# Design review: a nanobody against a Sphingopyxis TonB domain

The chemical problem at this site was to cover exposed hydrophobic side chains while satisfying the polar groups among them. The target, a TonB C-terminal domain-containing protein from an unclassified Sphingopyxis, presented short helices and loops beside a strand, mixing isoleucines and a valine with asparagine, aspartate, arginines and available backbone groups. All structures and binding outcomes described here were computed, not measured.

Target sequence: MKSGAILMAGMLALMATPGAAQSLAQAPVPKGIPNTWIDIMGAPQEMQDRLIGQRRDIRFTLAVGATGRPTGCTHNGSDALGRDVGALTCEQAMRRARFTPAADAAGNPVAGQWSGRAVWCYGDSCLHR

Starting nanobody: QVQLQESGGGLVQAGGSLRLSCAASAASISSYVMGWYRQAPGKERAAAAAAASPDNTWAADSVKGRFTISRDNAKNTVYLQMNSLKPEDTAVYYCAAQDPNYIIAAYWGQGTQVTVSS

Numbering runs sequentially along each chain, without an antibody scheme, and every substitution was in the binder.

Initially, binder CDR3 residues Tyr102, Ile103 and Ile104 lay along the target strand from Arg117 to Val119, while Trp58 in CDR2 covered target Gly32, Ile33 and Thr36. In the binder framework, Glu44 formed salt bridges with target Arg95 and Arg96, and Arg45 with target Asp39.

## 1. Thr57Leu and Ile104Trp

Thr57Leu in CDR2 and Ile104Trp in CDR3 left predicted binding about the same, so the starting design remained the running best. Leu57 made no lasting contact. The tryptophan kept target Val119 but exchanged Ile38, Ala118 and Trp120 for Cys121 and Cys126, apparently an even trade of nonpolar surfaces.

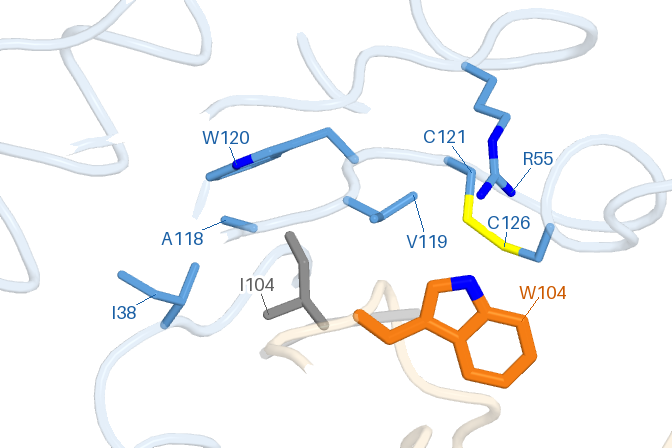
Ile104Trp is shown with the old side chain in gray, the new one in orange and target residues, including Val119, Cys121 and Cys126, in blue. The close-ups each come from a single predicted structure, whose polar contacts are dashed; some don't hold up in repeat predictions, and the text doesn't count them.

## 2. Ala50Asn and Pro100Val

Ala50Asn in CDR2 with Pro100Val in CDR3 was far inferior by the score. Ala50 had grazed target Ile33 and Thr36, and Pro100 target Asn35. The variant could not be placed reliably, so a polar amide crowding the target and a loss of loop stiffness were only possible explanations.

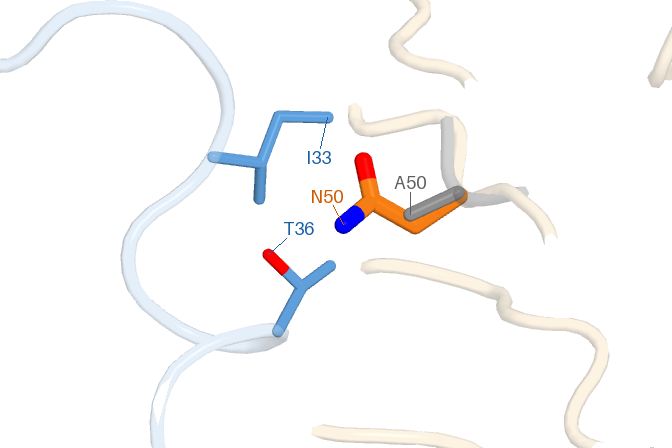
Ala50Asn is laid onto the earlier design's pose, beside target Ile33 and Thr36.

## 3. Asn56Asp and Tyr102Lys

Together, Asn56Asp in CDR2 and Tyr102Lys in CDR3 were predicted to diminish binding. Tyr102 had rested against target Arg117 and Val119, whereas Asn56 only brushed target Ile33. Lysine may have been repelled by the arginine, but no dependable model of the complex emerged.

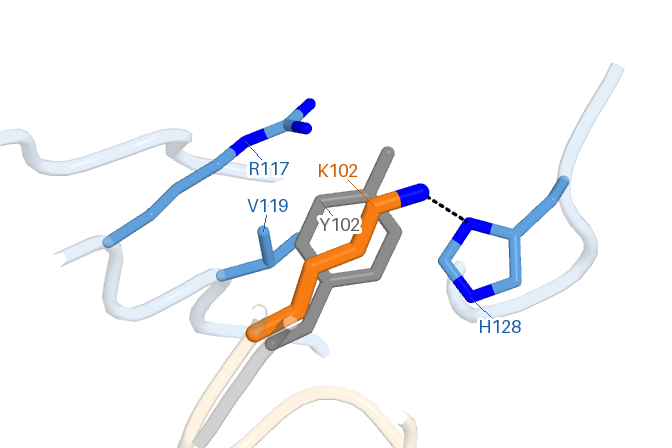
Tyr102Lys is shown with target Arg117, Val119 and His128.

## 4. Tyr102Phe and Ile103Phe

The CDR3 pair Tyr102Phe and Ile103Phe scored about level with the running best and was not kept. Phe102 retained only target Arg117. Phe103 held the isoleucine's place against target Pro34, Asn35 and Phe60, reached Trp37 and Trp114, and added a backbone hydrogen bond to Val119. A larger hydrophobe evidently fitted, although the pair brought no net gain.

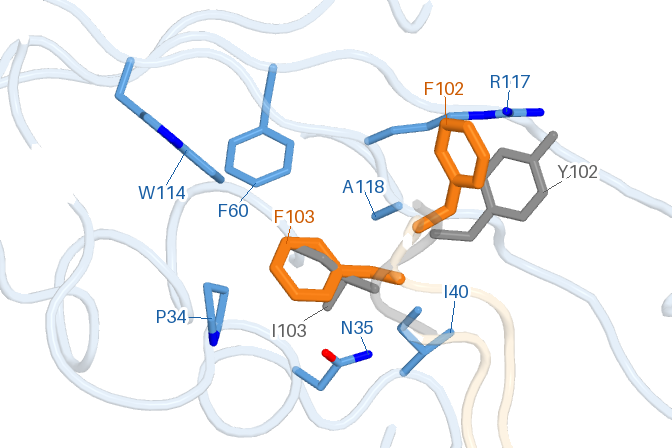
Tyr102Phe and Ile103Phe appear with target Pro34, Asn35, Phe60, Trp114 and Arg117.

## 5. Val33Ile and Asn56Gly

Combining Val33Ile in CDR1 with Asn56Gly in CDR2 was predicted to diminish binding greatly. Binder Val33 had sat against target Asn35, and the variant's placement was uncertain. The extra carbon may have crowded that contact, or glycine may have loosened CDR2.

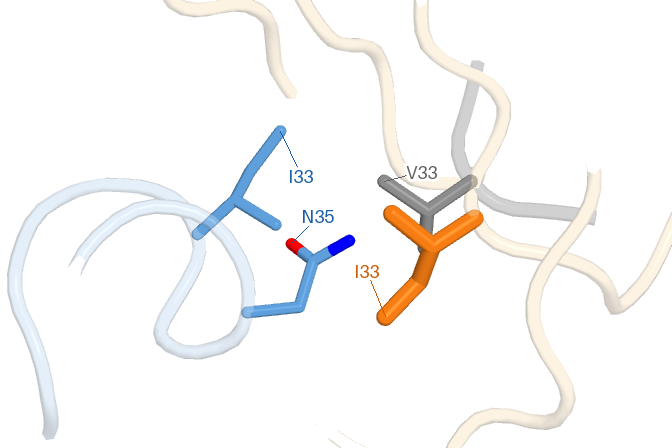
Binder Val33Ile is shown beside target Ile33 and Asn35.

## 6. Ala51Ser and Tyr107Asp

Ala51Ser in CDR2 and Tyr107Asp in CDR3 made little difference to the score and were dropped. Serine skimmed target Ile33 as alanine had, and neither residue at binder position 107 engaged the target steadily. Both positions seemed peripheral enough to accept more polar groups.

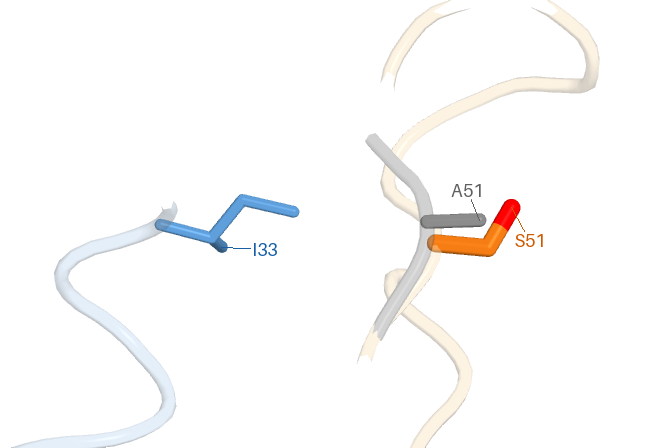
Ala51Ser is shown next to target Ile33.

## 7. Tyr102Trp and Ala105Trp

With Tyr102Trp and Ala105Trp in CDR3, the design was inferior by the score. Tyr102 had lain on the target strand, and Ala105 had lightly touched target Cys121. Two indole rings may have been too bulky for the loop, though the complex was too uncertain to confirm this.

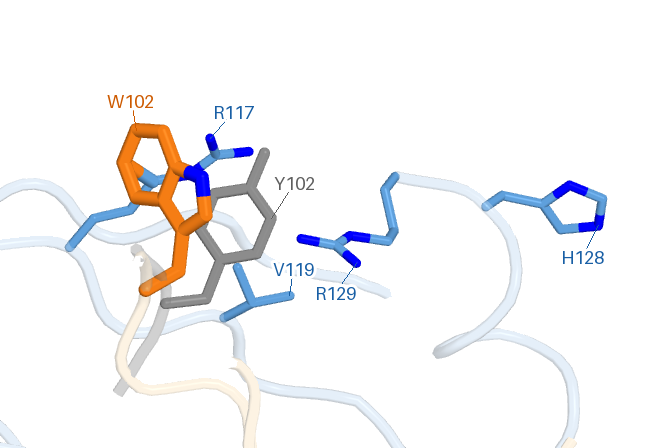
Tyr102Trp appears with target Arg117, Val119, His128 and Arg129.

## 8. Ala105Gly and Tyr107His

Predicted binding was essentially unchanged by Ala105Gly and Tyr107His in CDR3, and the starting design stayed in place. Gly105 made only glancing contact with target Val119, Cys121 and Cys126, and His107 found no steady partner. The alanine methyl had probably contributed little.

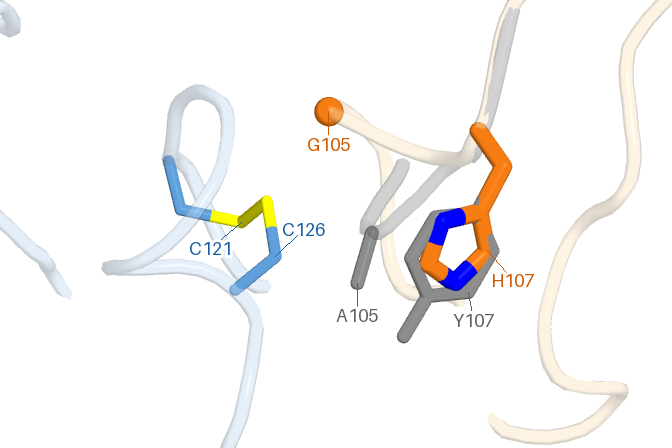
Ala105Gly and Tyr107His are shown with target Cys121 and Cys126, the old binder laid onto the new pose.

## 9. Asp99Tyr and Ala105Phe

Asp99Tyr and Ala105Phe in CDR3 were predicted to boost binding, and both entered the running best. Asp99 had made a backbone hydrogen bond to target Asn35; Tyr99 instead hydrogen-bonded to target Asp124 and lay against Cys126 and Leu127. Phe105 reached target Ile40, Tyr122, Gly123 and Cys126, and binder Tyr102 gained a backbone hydrogen bond with target Val119.

The added aromatic packing plausibly outweighed contacts lost at target Asn35 and Thr36, although neither substitution could be credited alone.

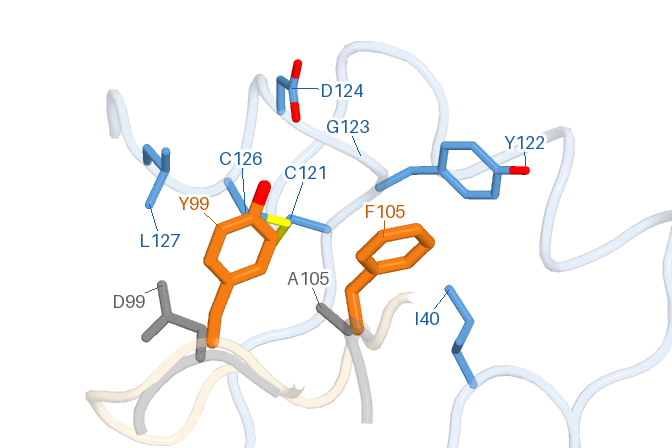
Asp99Tyr and Ala105Phe are shown with target Ile40, Tyr122, Asp124, Cys126 and Leu127, the old binder laid onto the new pose.

## 10. Asn101Asp and Tyr102Pro

Adding Asn101Asp and Tyr102Pro in CDR3 gave a design superior by the score, which became the running best. Asn101 had scarcely met target Val119, whereas Asp101 hydrogen-bonded through its backbone to target Arg129. Pro102 lay against target Arg117 and Val119 without the tyrosine's backbone bond.

The binder shifted, restoring Val33 against target Asn35 and Trp58 against target Thr36, and bringing its Tyr37 onto target Asp39. Tyr99 left target Cys126 and Leu127. Proline may have stiffened the loop in a useful shape, but its effect was not separated from the aspartate's.

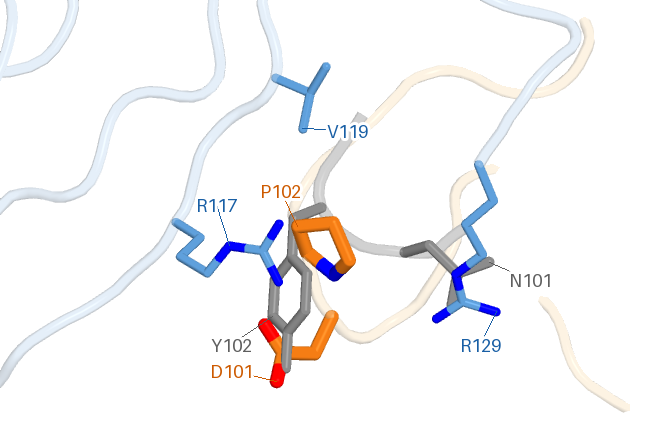
Asn101Asp and Tyr102Pro appear with target Arg117, Val119 and Arg129.

## 11. Trp58Ser and Ile103Tyr

Trp58Ser in CDR2 and Ile103Tyr in CDR3 were predicted to diminish binding sharply. Serine kept target Gly32 and Ile33 but lost Thr36. Ile103 had touched target Asn35, Ile38 and Ala118 and paired with the backbone of Arg117 and Val119; in the shifted complex, Tyr103 merely leaned on target Val119. Since phenylalanine had been tolerated in an earlier background, the hydroxyl or the missing tryptophan seemed likelier causes than ring size.

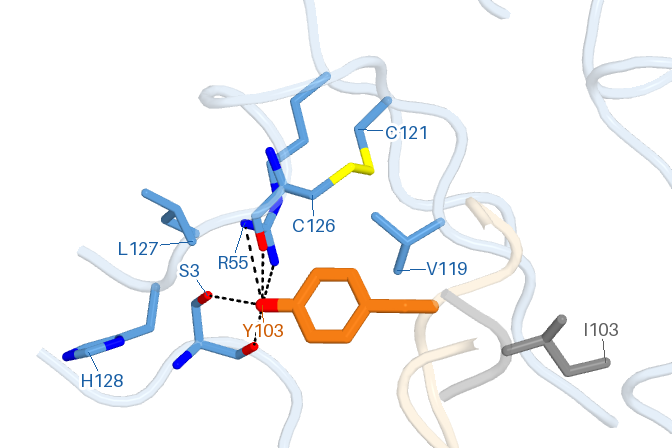
Ile103Tyr is shown with target residues including Arg55, Val119 and Cys121.

## 12. Trp58His and Pro102Trp

The variant carrying Trp58His in CDR2 and Pro102Trp in CDR3 was far inferior by the score. Histidine, like serine, failed to reach target Thr36. Trp102 added target Arg55 and His128 to its contacts, but the binder moved and its Tyr37 left target Asp39. Broader contact at position 102 apparently could not offset the smaller ring at 58 or the altered seating.

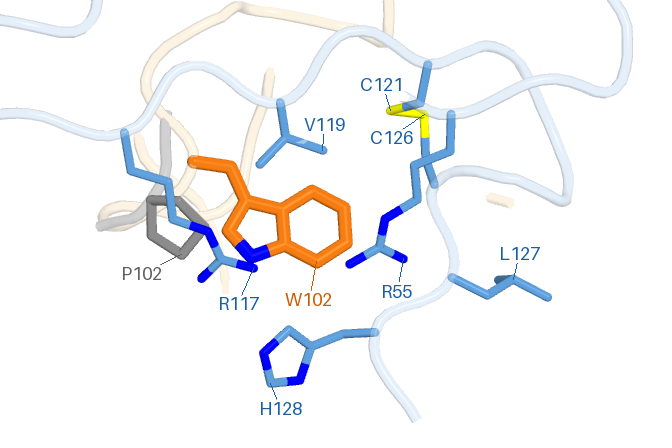
Pro102Trp appears with target Arg55, Arg117, Val119 and His128.

## 13. Pro102Tyr and Ile104Pro

Pro102Tyr and Ile104Pro, which moved the proline along CDR3, were predicted to diminish binding greatly. Tyr102 kept target Arg117 and Val119, while Pro104 traded target Cys121 for Ile38, Ala118 and Trp120. Binder Tyr99 and Asp101 both lost target Arg129. Local packing did not explain the drop; proline's constrained backbone may have suited position 104 poorly.

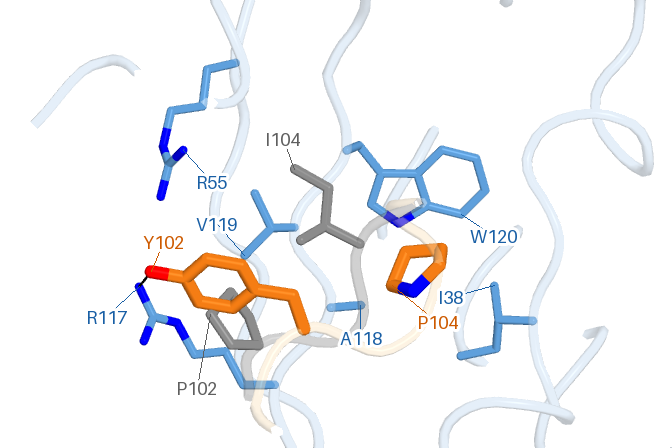
Pro102Tyr and Ile104Pro are shown with target Ile38, Arg117, Val119 and Trp120, the old binder laid onto the new pose.

## 14. Asp101Gly and Ile104Gly

Two CDR3 glycines, Asp101Gly and Ile104Gly, made the design far inferior by the score. Gly101 had no stable contact, and Gly104 gave up target Val119 and Cys121 for a faint touch on Ile38. Binder Gln98 also lost its hydrogen bond to target Asn35. Reduced packing and a floppier loop were both plausible costs.

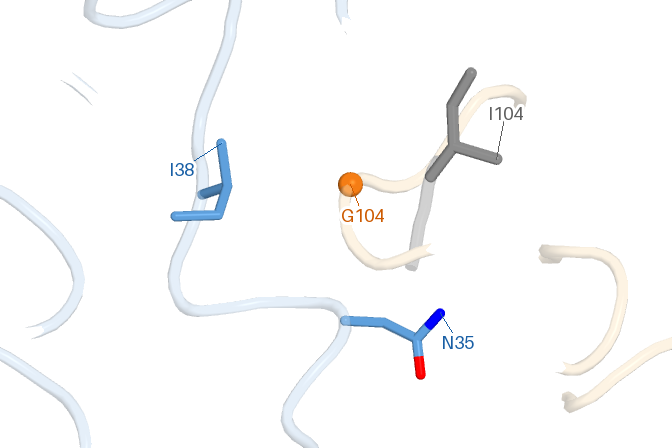
Ile104Gly is shown with target Asn35 and Ile38, the old binder laid onto the new pose.

## 15. Val33Asn and Asn56Tyr

Val33Asn in CDR1 with Asn56Tyr in CDR2 was predicted to diminish binding severely. Both formed new hydrogen bonds, binder Asn33 to target Asn35 and Tyr56 to the backbone of target Gly32. However, binder Tyr37 lost target Asp39, Tyr99 lost target Arg129, and Gln98 lost its bond to target Asn35. The new bonds may not have repaid those losses and the cost of shedding water.

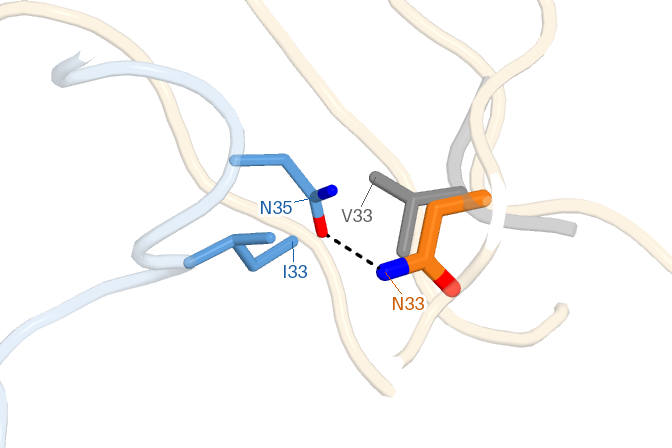
Binder Val33Asn appears beside target Ile33 and Asn35.

## 16. Tyr99Phe and Ile104Pro

By the score, Tyr99Phe with Ile104Pro in CDR3 was far inferior. Phe99 preserved the backbone hydrogen bond to target Asn35 that Tyr99 made in the running best, but lost target Arg129. Pro104 moved from target Val119 and Cys121 to Ile38 and Ile40. This second setback added suspicion about proline at 104, which cannot donate a backbone hydrogen bond, without isolating it.

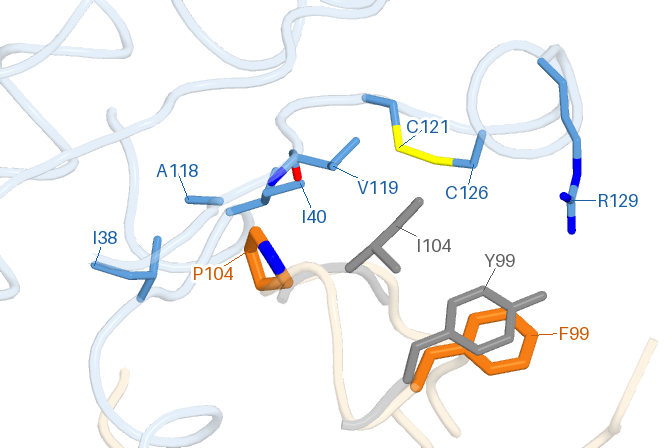
Tyr99Phe and Ile104Pro are shown with target Ile38, Ile40, Val119 and Arg129.

## 17. Gln98Gly and Ile104Thr

Gln98Gly and Ile104Thr in CDR3 were predicted to boost binding and were carried forward. Glycine surrendered the hydrogen bond to target Asn35. Threonine, branched like isoleucine but bearing a hydroxyl, packed against target Ile40 and Val119 and hydrogen-bonded to the Val119 backbone. Binder Asp101 gained a salt bridge with target Arg117, and Ala50 settled against target Ile33.

Closer polar pairing with the strand may have driven the gain. The contacts with target Arg129 vanished here too, so their loss alone was unlikely to explain the earlier setbacks.

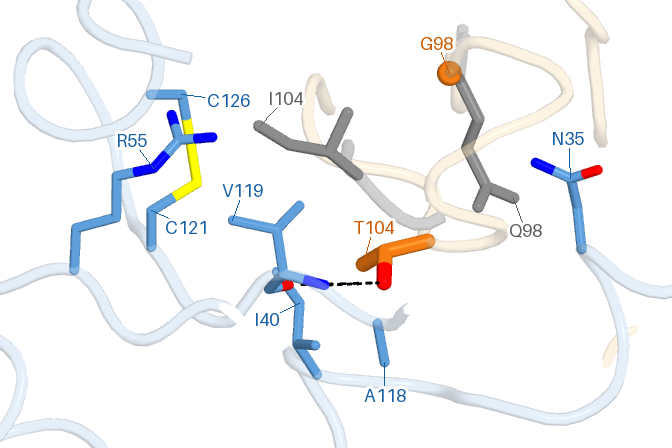
Gln98Gly and Ile104Thr appear with target Asn35, Ile40, Ala118 and Val119.

## The overall best design

The design from trial 17 was the overall best, far superior to the start by the score and with a confidently modelled interface. It carried Gln98Gly, Asp99Tyr, Asn101Asp, Tyr102Pro, Ile104Thr and Ala105Phe, all in CDR3.

Final sequence: QVQLQESGGGLVQAGGSLRLSCAASAASISSYVMGWYRQAPGKERAAAAAAASPDNTWAADSVKGRFTISRDNAKNTVYLQMNSLKPEDTAVYYCAAGYPDPITFAYWGQGTQVTVSS

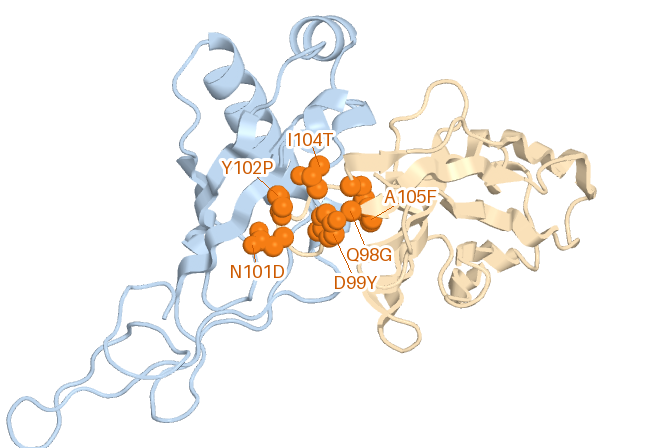
The whole final complex is shown with the target in pale blue, the binder in pale orange and the side chains that differ from the start as orange spheres.

## What this target wants from a binder

The predictions favored a CDR3 fitted to the target strand from Arg117 to Val119: an aspartate at binder position 101 facing the arginine, a compact proline at 102, and a threonine at 104 that both packed and hydrogen-bonded. Position 103 suited a nonpolar side chain, isoleucine or phenylalanine, against target Pro34 and Phe60, with its backbone paired to Arg117. Tyrosine at 99 and phenylalanine at 105 were favored together, though their partners changed and both ended beside target Asn35. Glycine at 98 was favored alongside Thr104.

Outside CDR3, the best model kept binder Val33 on target Asn35, the broad ring of Trp58 across target Gly32, Ile33 and Thr36, and the untested framework charges Glu44 and Arg45 opposite target Arg95 and Asp39. Binder positions 51, 57 and 107 tolerated the changes tried.

The predictions disfavored pairs that shrank binder Trp58, replaced Val33 or Asn56, combined Asn50 with Val100, or introduced lysine or tryptophan at 102, tyrosine at 103, or proline or glycine at 104. Because substitutions always came in pairs, each single-position preference remained an inference.